# Reshaping a minibinder against rubrerythrin

The surface of bacterial rubrerythrin covered by this minibinder is helical, a patch of leucine, valine and phenylalanine side chains bordered by lysines and an arginine.

Target sequence: MTAEQKEQLIKSQQGELNAVLIYQRLARITKHEKGEEVFSEIAADEGKHATILKSYTNEVLKPDGKKAKVVGFLYKLLGHNFVMGLLEKGELKSIDNYEPLKNDFPKIQQIIDDELRHAAMAKSLLR

Starting binder, 81 residues: MKGLSDEEKKEYIKKLAKKYYEFLMGDGGGELTDDDEEFIDKFEKALLKAIEDLKKVESILEDLKDEDDRELLQIFLDLIN

The predicted pose of the binder on its target:
Amino acid sequence: MTAEQKEQLIKSQQGELNAVLIYQRLARITKHEKGEEVFSEIAADEGKHATILKSYTNEVLKPDGKKAKVVGFLYKLLGHNFVMGLLEKGELKSIDNYEPLKNDFPKIQQIIDDELRHAAMAKSLLR
Amino acid sequence: MKGLSDEEKKEYIKKLAKKYYEFLMGDGGGELTDDDEEFIDKFEKALLKAIEDLKKVESILEDLKDEDDRELLQIFLDLIN
Repeated sequence: MTAEQKEQLIKSQQGELNAVLIYQRLARITKHEKGEEVFSEIAADEGKHATILKSYTNEVLKPDGKKAKVVGFLYKLLGHNFVMGLLEKGELKSIDNYEPLKNDFPKIQQIIDDELRHAAMAKSLLR
Repeated sequence: MKGLSDEEKKEYIKKLAKKYYEFLMGDGGGELTDDDEEFIDKFEKALLKAIEDLKKVESILEDLKDEDDRELLQIFLDLIN
């Protein structure tokens, strides 16, 4: 593992922990019929991804709630459909960050597969 | 946004949309793509519409009384006025 790879893996681990808080907050505030179930499932998956990344980094990180506060605010202010588009884009950009790492860190393929599924789930919740 | 032209208000809201977008998507030090700029344009338009809607829809204001939302809402309301 290079220093650059470890730094990127730690960054991704932090992002996954923060994403758990984002989706947990959305599950609490959503009024969408299927939103609570979908957001809760994605939150659990992001926690699993953080555990996978921790197996490579061996770092203990604390979740940061700032993004969850902003996303929750935007959900209430701008509405469900806008934030679903925002989440889809975020999941797809995450894949771009993981692709360079997957050959050296094989468990990352599971994360990529989940991120693609999460992007599709966000798109499927559009009215 | 008192004393600003319509163009100045749009420019300011565009900068705000860009700031939130970059914060949410994580800054890897890379440049924004055309897809990023397209979404930021949509974000700007959504914020401009929200400004108009806040004057018409009490239910949005009731939902935004949460302690976590209050700071962000106050910043947004200060920008409107």

All structures and effects on binding here are a prediction model's plausible guesses, and none was measured.

At the start, the binder's Phe39, Phe43 and Leu47 faced the hydrophobic patch, while several of its aspartates paired with the positive border. Each variant was built from, and compared with, the best design so far: the parent sequence.

## Tyr20Phe and Asp63Leu

Together, Tyr20Phe and Asp63Leu yielded a tighter predicted binder. In helix 1, position 20 shed its hydroxyl and stayed against the target's Val70. In helix 3, position 63 traded a salt bridge to target Lys31 and a backbone hydrogen bond to Lys76 for packing against Phe73 and Lys76, which binder Leu64 stopped touching. Either change could have helped, and both were carried forward.

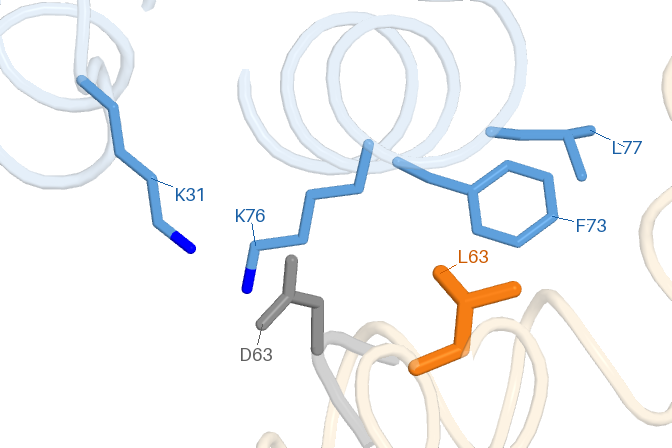
Asp63Leu, with the old side chain gray, the new one orange, and target Lys31, Phe73, Lys76 and Leu77 blue. Dashes in these pictures mark polar contacts in a single prediction; the text counts only contacts that most of the models share.

## Leu47Lys and Leu72Ile

Our calculations indicated that Leu47Lys with Leu72Ile strongly disfavored complex formation. Leu47 in helix 2 had touched target Leu78, and Leu72 in helix 4 had met target Lys69, Val70 and Phe73. The variant could not be placed reliably. A charge beside the hydrophobic patch was a plausible cause, though it was not tested alone.

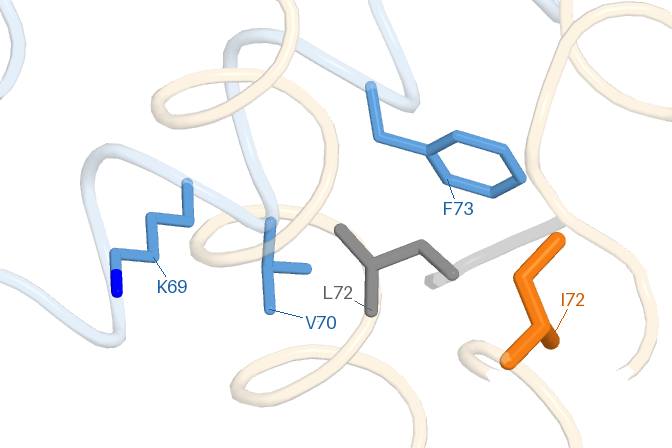
Leu72Ile overlaid on the parent's pose, near target Lys69, Val70 and Phe73.

## Phe20Thr and Phe43Asn

Our model suggested that Phe20Thr with Phe43Asn severely hindered recognition of the target. Phe20 had rested on target Val70, and Phe43, in helix 2, on target Leu74, Leu78 and Phe82. With both rings replaced by small polar groups, no convincing complex emerged, perhaps for lack of hydrophobic surface.

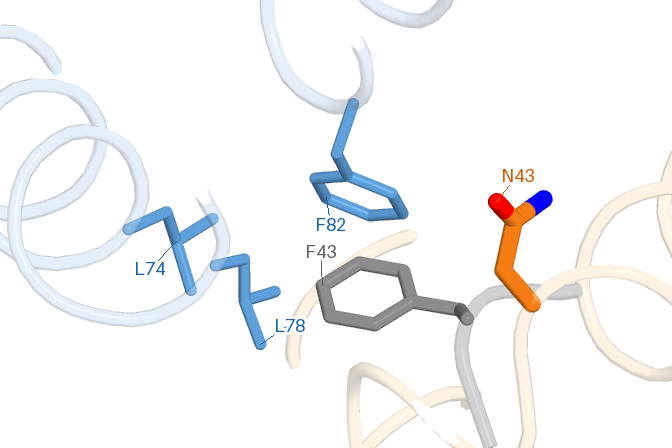
Phe43Asn beside target Leu74, Leu78 and Phe82.

## Met25Ile

Taken on its own, Met25Ile appeared neutral for predicted binding. The helix 1 methionine had stretched across target Leu86, Lys89, Gly90 and Lys93, whereas isoleucine reached only Leu86 and Lys93. The extra reach seemed dispensable, but with nothing gained, Met25 stayed.

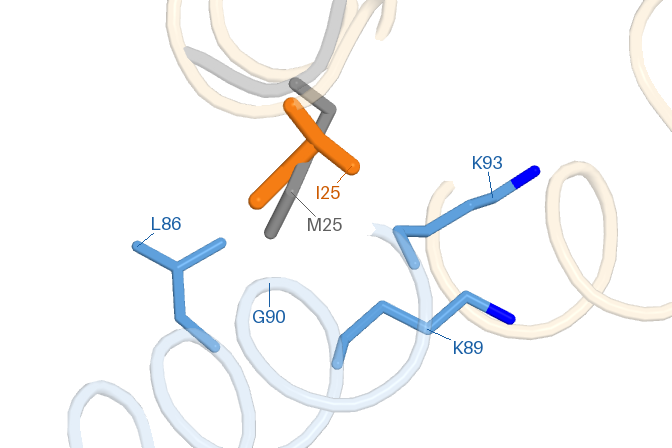
Met25Ile with target Leu86, Lys89, Gly90 and Lys93.

## Phe43Gln and Ile75Val

For the variant with Phe43Gln and Ile75Val, expected binding was far weaker than the parent sequence's. Glutamine kept contact with target Phe82 but lost Leu74 and Leu78. Position 75, in helix 4, had no consistent target contact before or after, making position 43 the likelier, though unproven, cause.

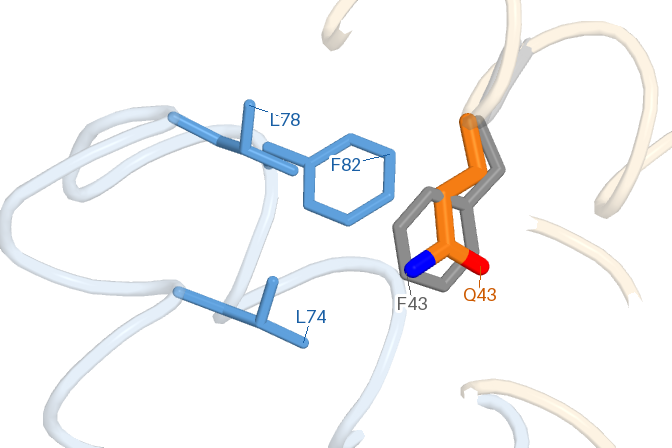
Phe43Gln near target Leu74, Leu78 and Phe82.

## Phe43Val

Phe43Val, applied to this binder, yielded a much looser predicted complex. Valine also touched target Phe82 while missing Leu74 and Leu78. Being hydrophobic was apparently not enough here, and this short, branched side chain probably could not span the patch.

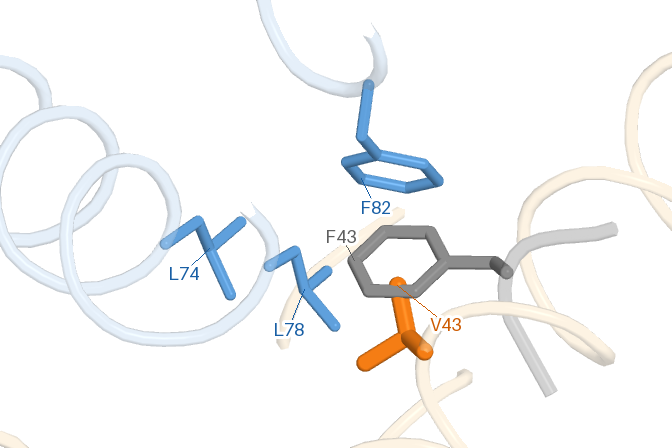
Phe43Val with target Leu74, Leu78 and Phe82.

## Phe43Leu and Leu72Met

Our calculations indicated that Phe43Leu with Leu72Met disfavored complex formation. Leu43 retained only target Phe82, and binder Leu47 lost its hold on target Leu78. Met72 kept target Val70 and Phe73 but not Lys69. Packing thinned at both sites, so this variant could not separate their effects.

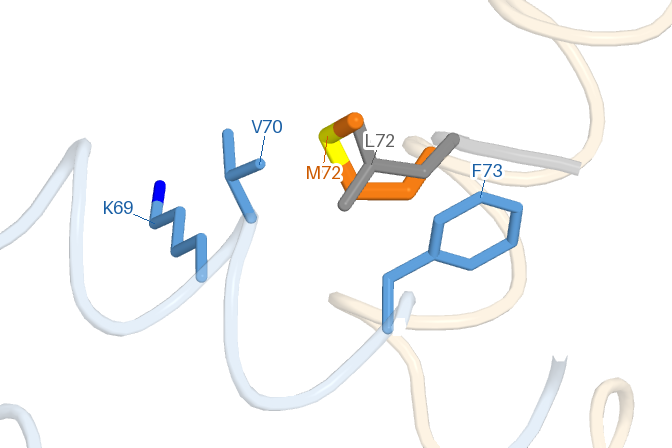
Leu72Met beside target Lys69, Val70 and Phe73.

## Phe43Tyr

Our model suggested that Phe43Tyr greatly hindered recognition. Tyrosine still met target Leu74, Leu78 and Phe82, so the contacts did not explain the drop. One possibility is that its hydroxyl was costly to bury among side chains that offer no good hydrogen bond partner.

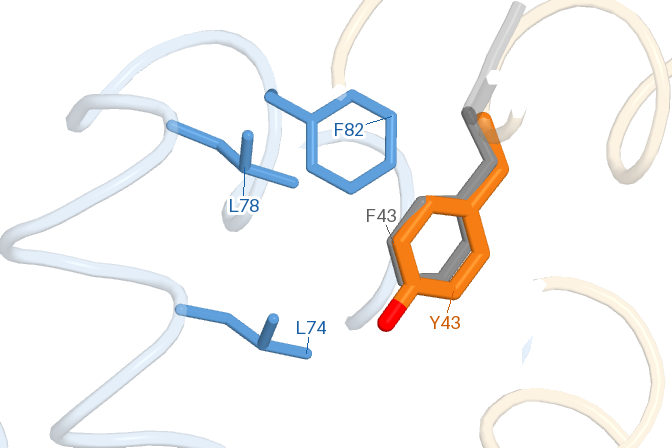
Phe43Tyr alongside target Leu74, Leu78 and Phe82.

## Phe43Gln and Leu47Gln

Taken together, Phe43Gln and Leu47Gln appeared to disfavor predicted binding heavily. The original residues, a helical turn apart, had both leaned on target Leu78, and the variant had no dependable docking arrangement. Making this face of helix 2 polar presumably spoiled its match to the patch.

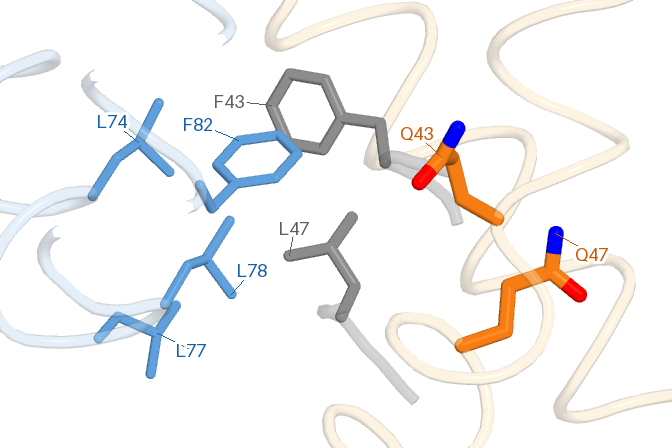
Phe43Gln and Leu47Gln overlaid on the parent's pose, with target Leu74, Leu77, Leu78 and Phe82.

## Phe39Met

For the Phe39Met variant, binding was expected to be weaker than the parent sequence's. Phe39 in helix 2 had covered target Phe82, Gly85 and Leu86, and methionine lost the glycine. Glycine leaves a shallow hollow on a helix, which a flat ring may have covered better than a flexible chain.

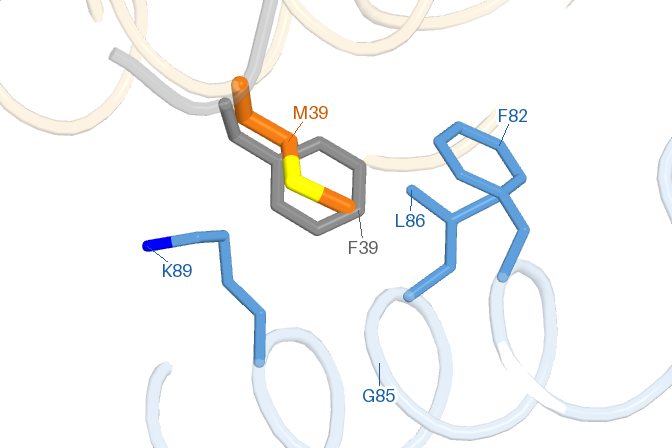
Phe39Met with target Phe82, Gly85, Leu86 and Lys89.

## Phe20Trp and Leu24Val

Phe20Trp and Leu24Val, applied to helix 1, yielded a looser predicted binder. Position 20 moved from target Val70 to Phe73 and Leu74. Position 24 kept target Val71 and gained Leu86, but lost Val70 and Lys67, including a backbone hydrogen bond to the latter. The redistributed bulk may have shifted how the helix sat.

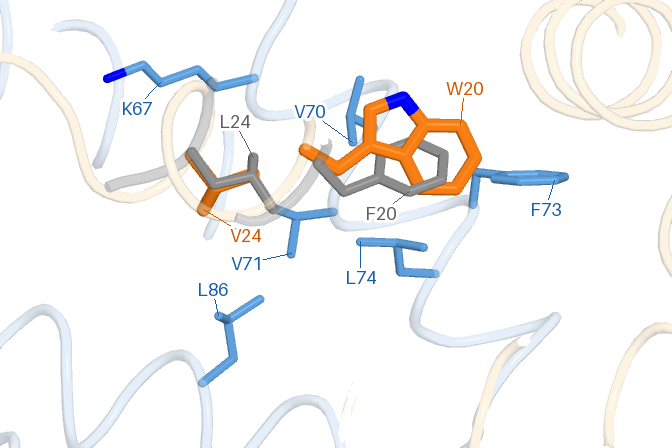
Leu24Val and Phe20Trp among target Lys67, Val70, Val71, Phe73, Leu74 and Leu86.

## Leu24Met and Phe43Leu

By our calculations, Leu24Met with Phe43Leu disfavored complex formation. Met24 preserved the contacts with target Lys67, Val70 and Val71, while Leu43 again fell short of target Leu74 and Leu78. That pointed toward position 43 without isolating it.

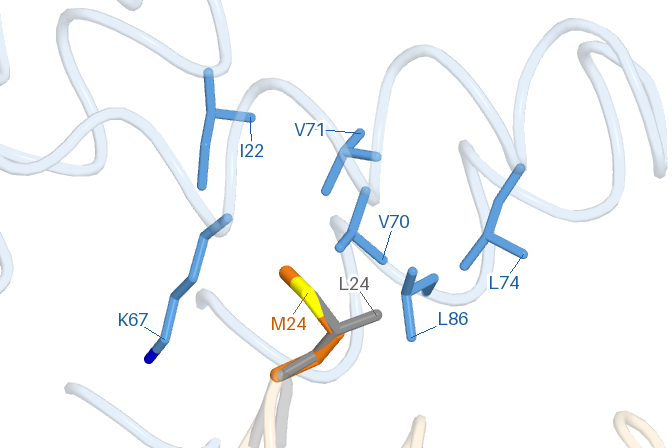
Leu24Met amid target residues including Lys67, Val70 and Val71.

## Phe39Trp

The model suggested that Phe39Trp hindered recognition. The larger ring kept target Gly85 and Leu86 but exchanged Phe82 for Lys89, which binder Tyr21 stopped touching. A new salt bridge from binder Asp35 to that lysine evidently did not compensate. Phenylalanine seemed a better fit than either replacement, covering target Phe82 and Gly85 at once.

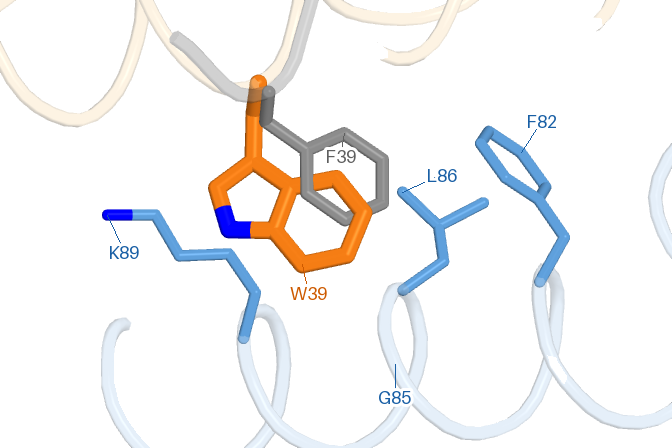
Phe39Trp near target Phe82, Gly85, Leu86 and Lys89.

## Leu64Phe

On its own, Leu64Phe appeared to favor binding in the model. Leu64, in the loop between helices 3 and 4, had no stable target contact in the parent sequence. Phenylalanine reached target Phe73, Lys76 and Leu77, probably burying more hydrophobic surface. Nearby, binder Leu63 left target Phe73 but gained a backbone hydrogen bond to Lys76, and binder Asp69 formed a salt bridge with target Arg25. This variant became the parent sequence.

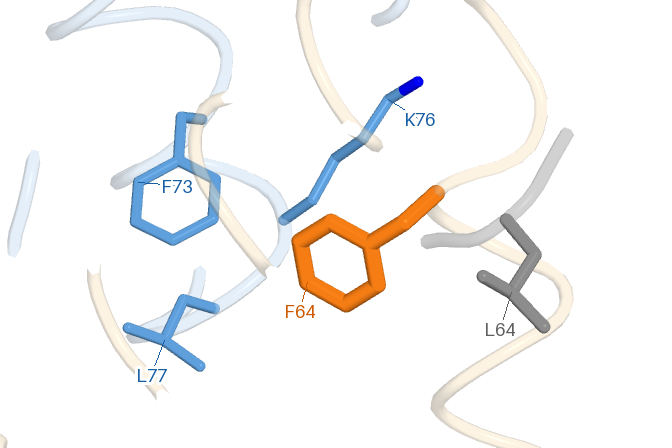
Leu64Phe with target Phe73, Lys76 and Leu77.

## Phe23Tyr and Phe76Leu

With Phe23Tyr and Phe76Leu, expected binding fell far below the parent sequence's. In helix 1, Tyr23 kept target Lys66 and Lys67 but lost Val70. In helix 4, Leu76 kept target Leu77 but lost Phe73. Each gave up hydrophobic packing, and either or both could have been responsible.

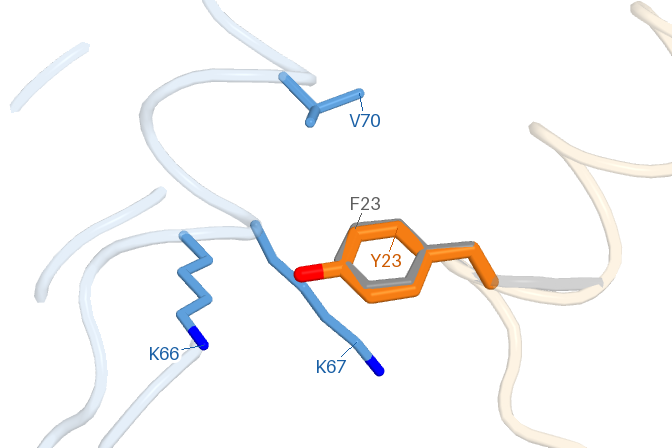
Phe23Tyr beside target Lys66, Lys67 and Val70.

## Leu72Met

Leu72Met, applied alone, yielded a tighter predicted binder and was carried forward. In this parent sequence, Leu72 touched only target Lys69 and Phe73. Methionine added Val70, plausibly through its longer, more flexible chain. This suggested that Phe43Leu had caused the loss when the two were paired, although the parent sequence had since changed.

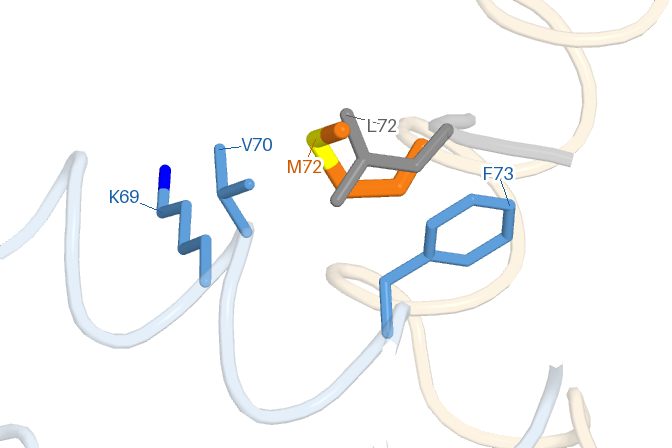
Leu72Met with target Lys69, Val70 and Phe73.

## Met25Phe

Our calculations indicated that Met25Phe disfavored complex formation. The ring kept methionine's contacts with target Leu86, Lys89, Gly90 and Lys93. However, binder Tyr21 lost target Lys89, binder Phe23 lost its backbone hydrogen bond to target Lys67, and binder Leu24 lost target Val70. The rigid bulk may have nudged helix 1 out of place.

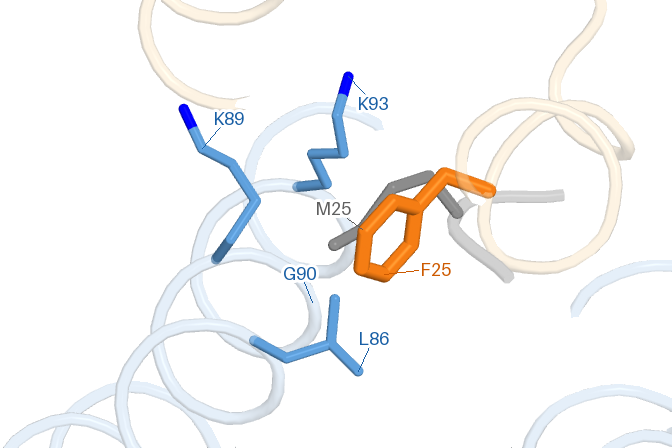
Met25Phe near target Leu86, Lys89, Gly90 and Lys93.

## The final design

The best design combined Tyr20Phe, Asp63Leu, Leu64Phe and Leu72Met. It was predicted to be far better than the starting binder, with a confidently modelled interface.

Final sequence: MKGLSDEEKKEYIKKLAKKFYEFLMGDGGGELTDDDEEFIDKFEKALLKAIEDLKKVESILELFKDEDDREMLQIFLDLIN

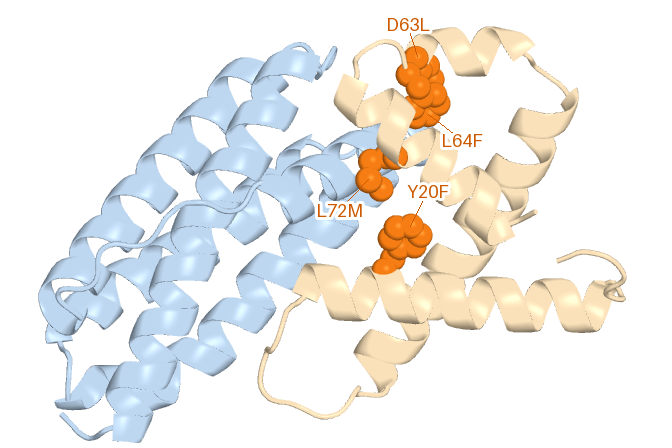
The final complex, with the target pale blue, the binder pale orange and side chains that differ from the start as orange spheres.

## What this target wants

The predictions favored close-fitting hydrophobic side chains across the patch. The clearest preference was phenylalanine at binder position 43, spanning target Leu74, Leu78 and Phe82, since every variant that replaced it fared worse. Single changes also supported Phe39 over target Phe82 and Gly85, Phe64 against target Phe73 and Leu77, and Met72 reaching target Val70. Binder position 25 accepted methionine or isoleucine.

Evidence for the binder's Phe20, Phe23, Leu24, Leu47, Leu63 and Phe76 came only from paired changes, so keeping them is a more tentative preference. Around the edge, acidic binder residues paired with target Arg25, Lys69, Lys76, Lys89 and Lys93, though those salt bridges were never tested directly.

The predictions argued against polar groups on the hydrophobic face of helix 2, smaller side chains at position 43, methionine or tryptophan at 39, and phenylalanine at 25.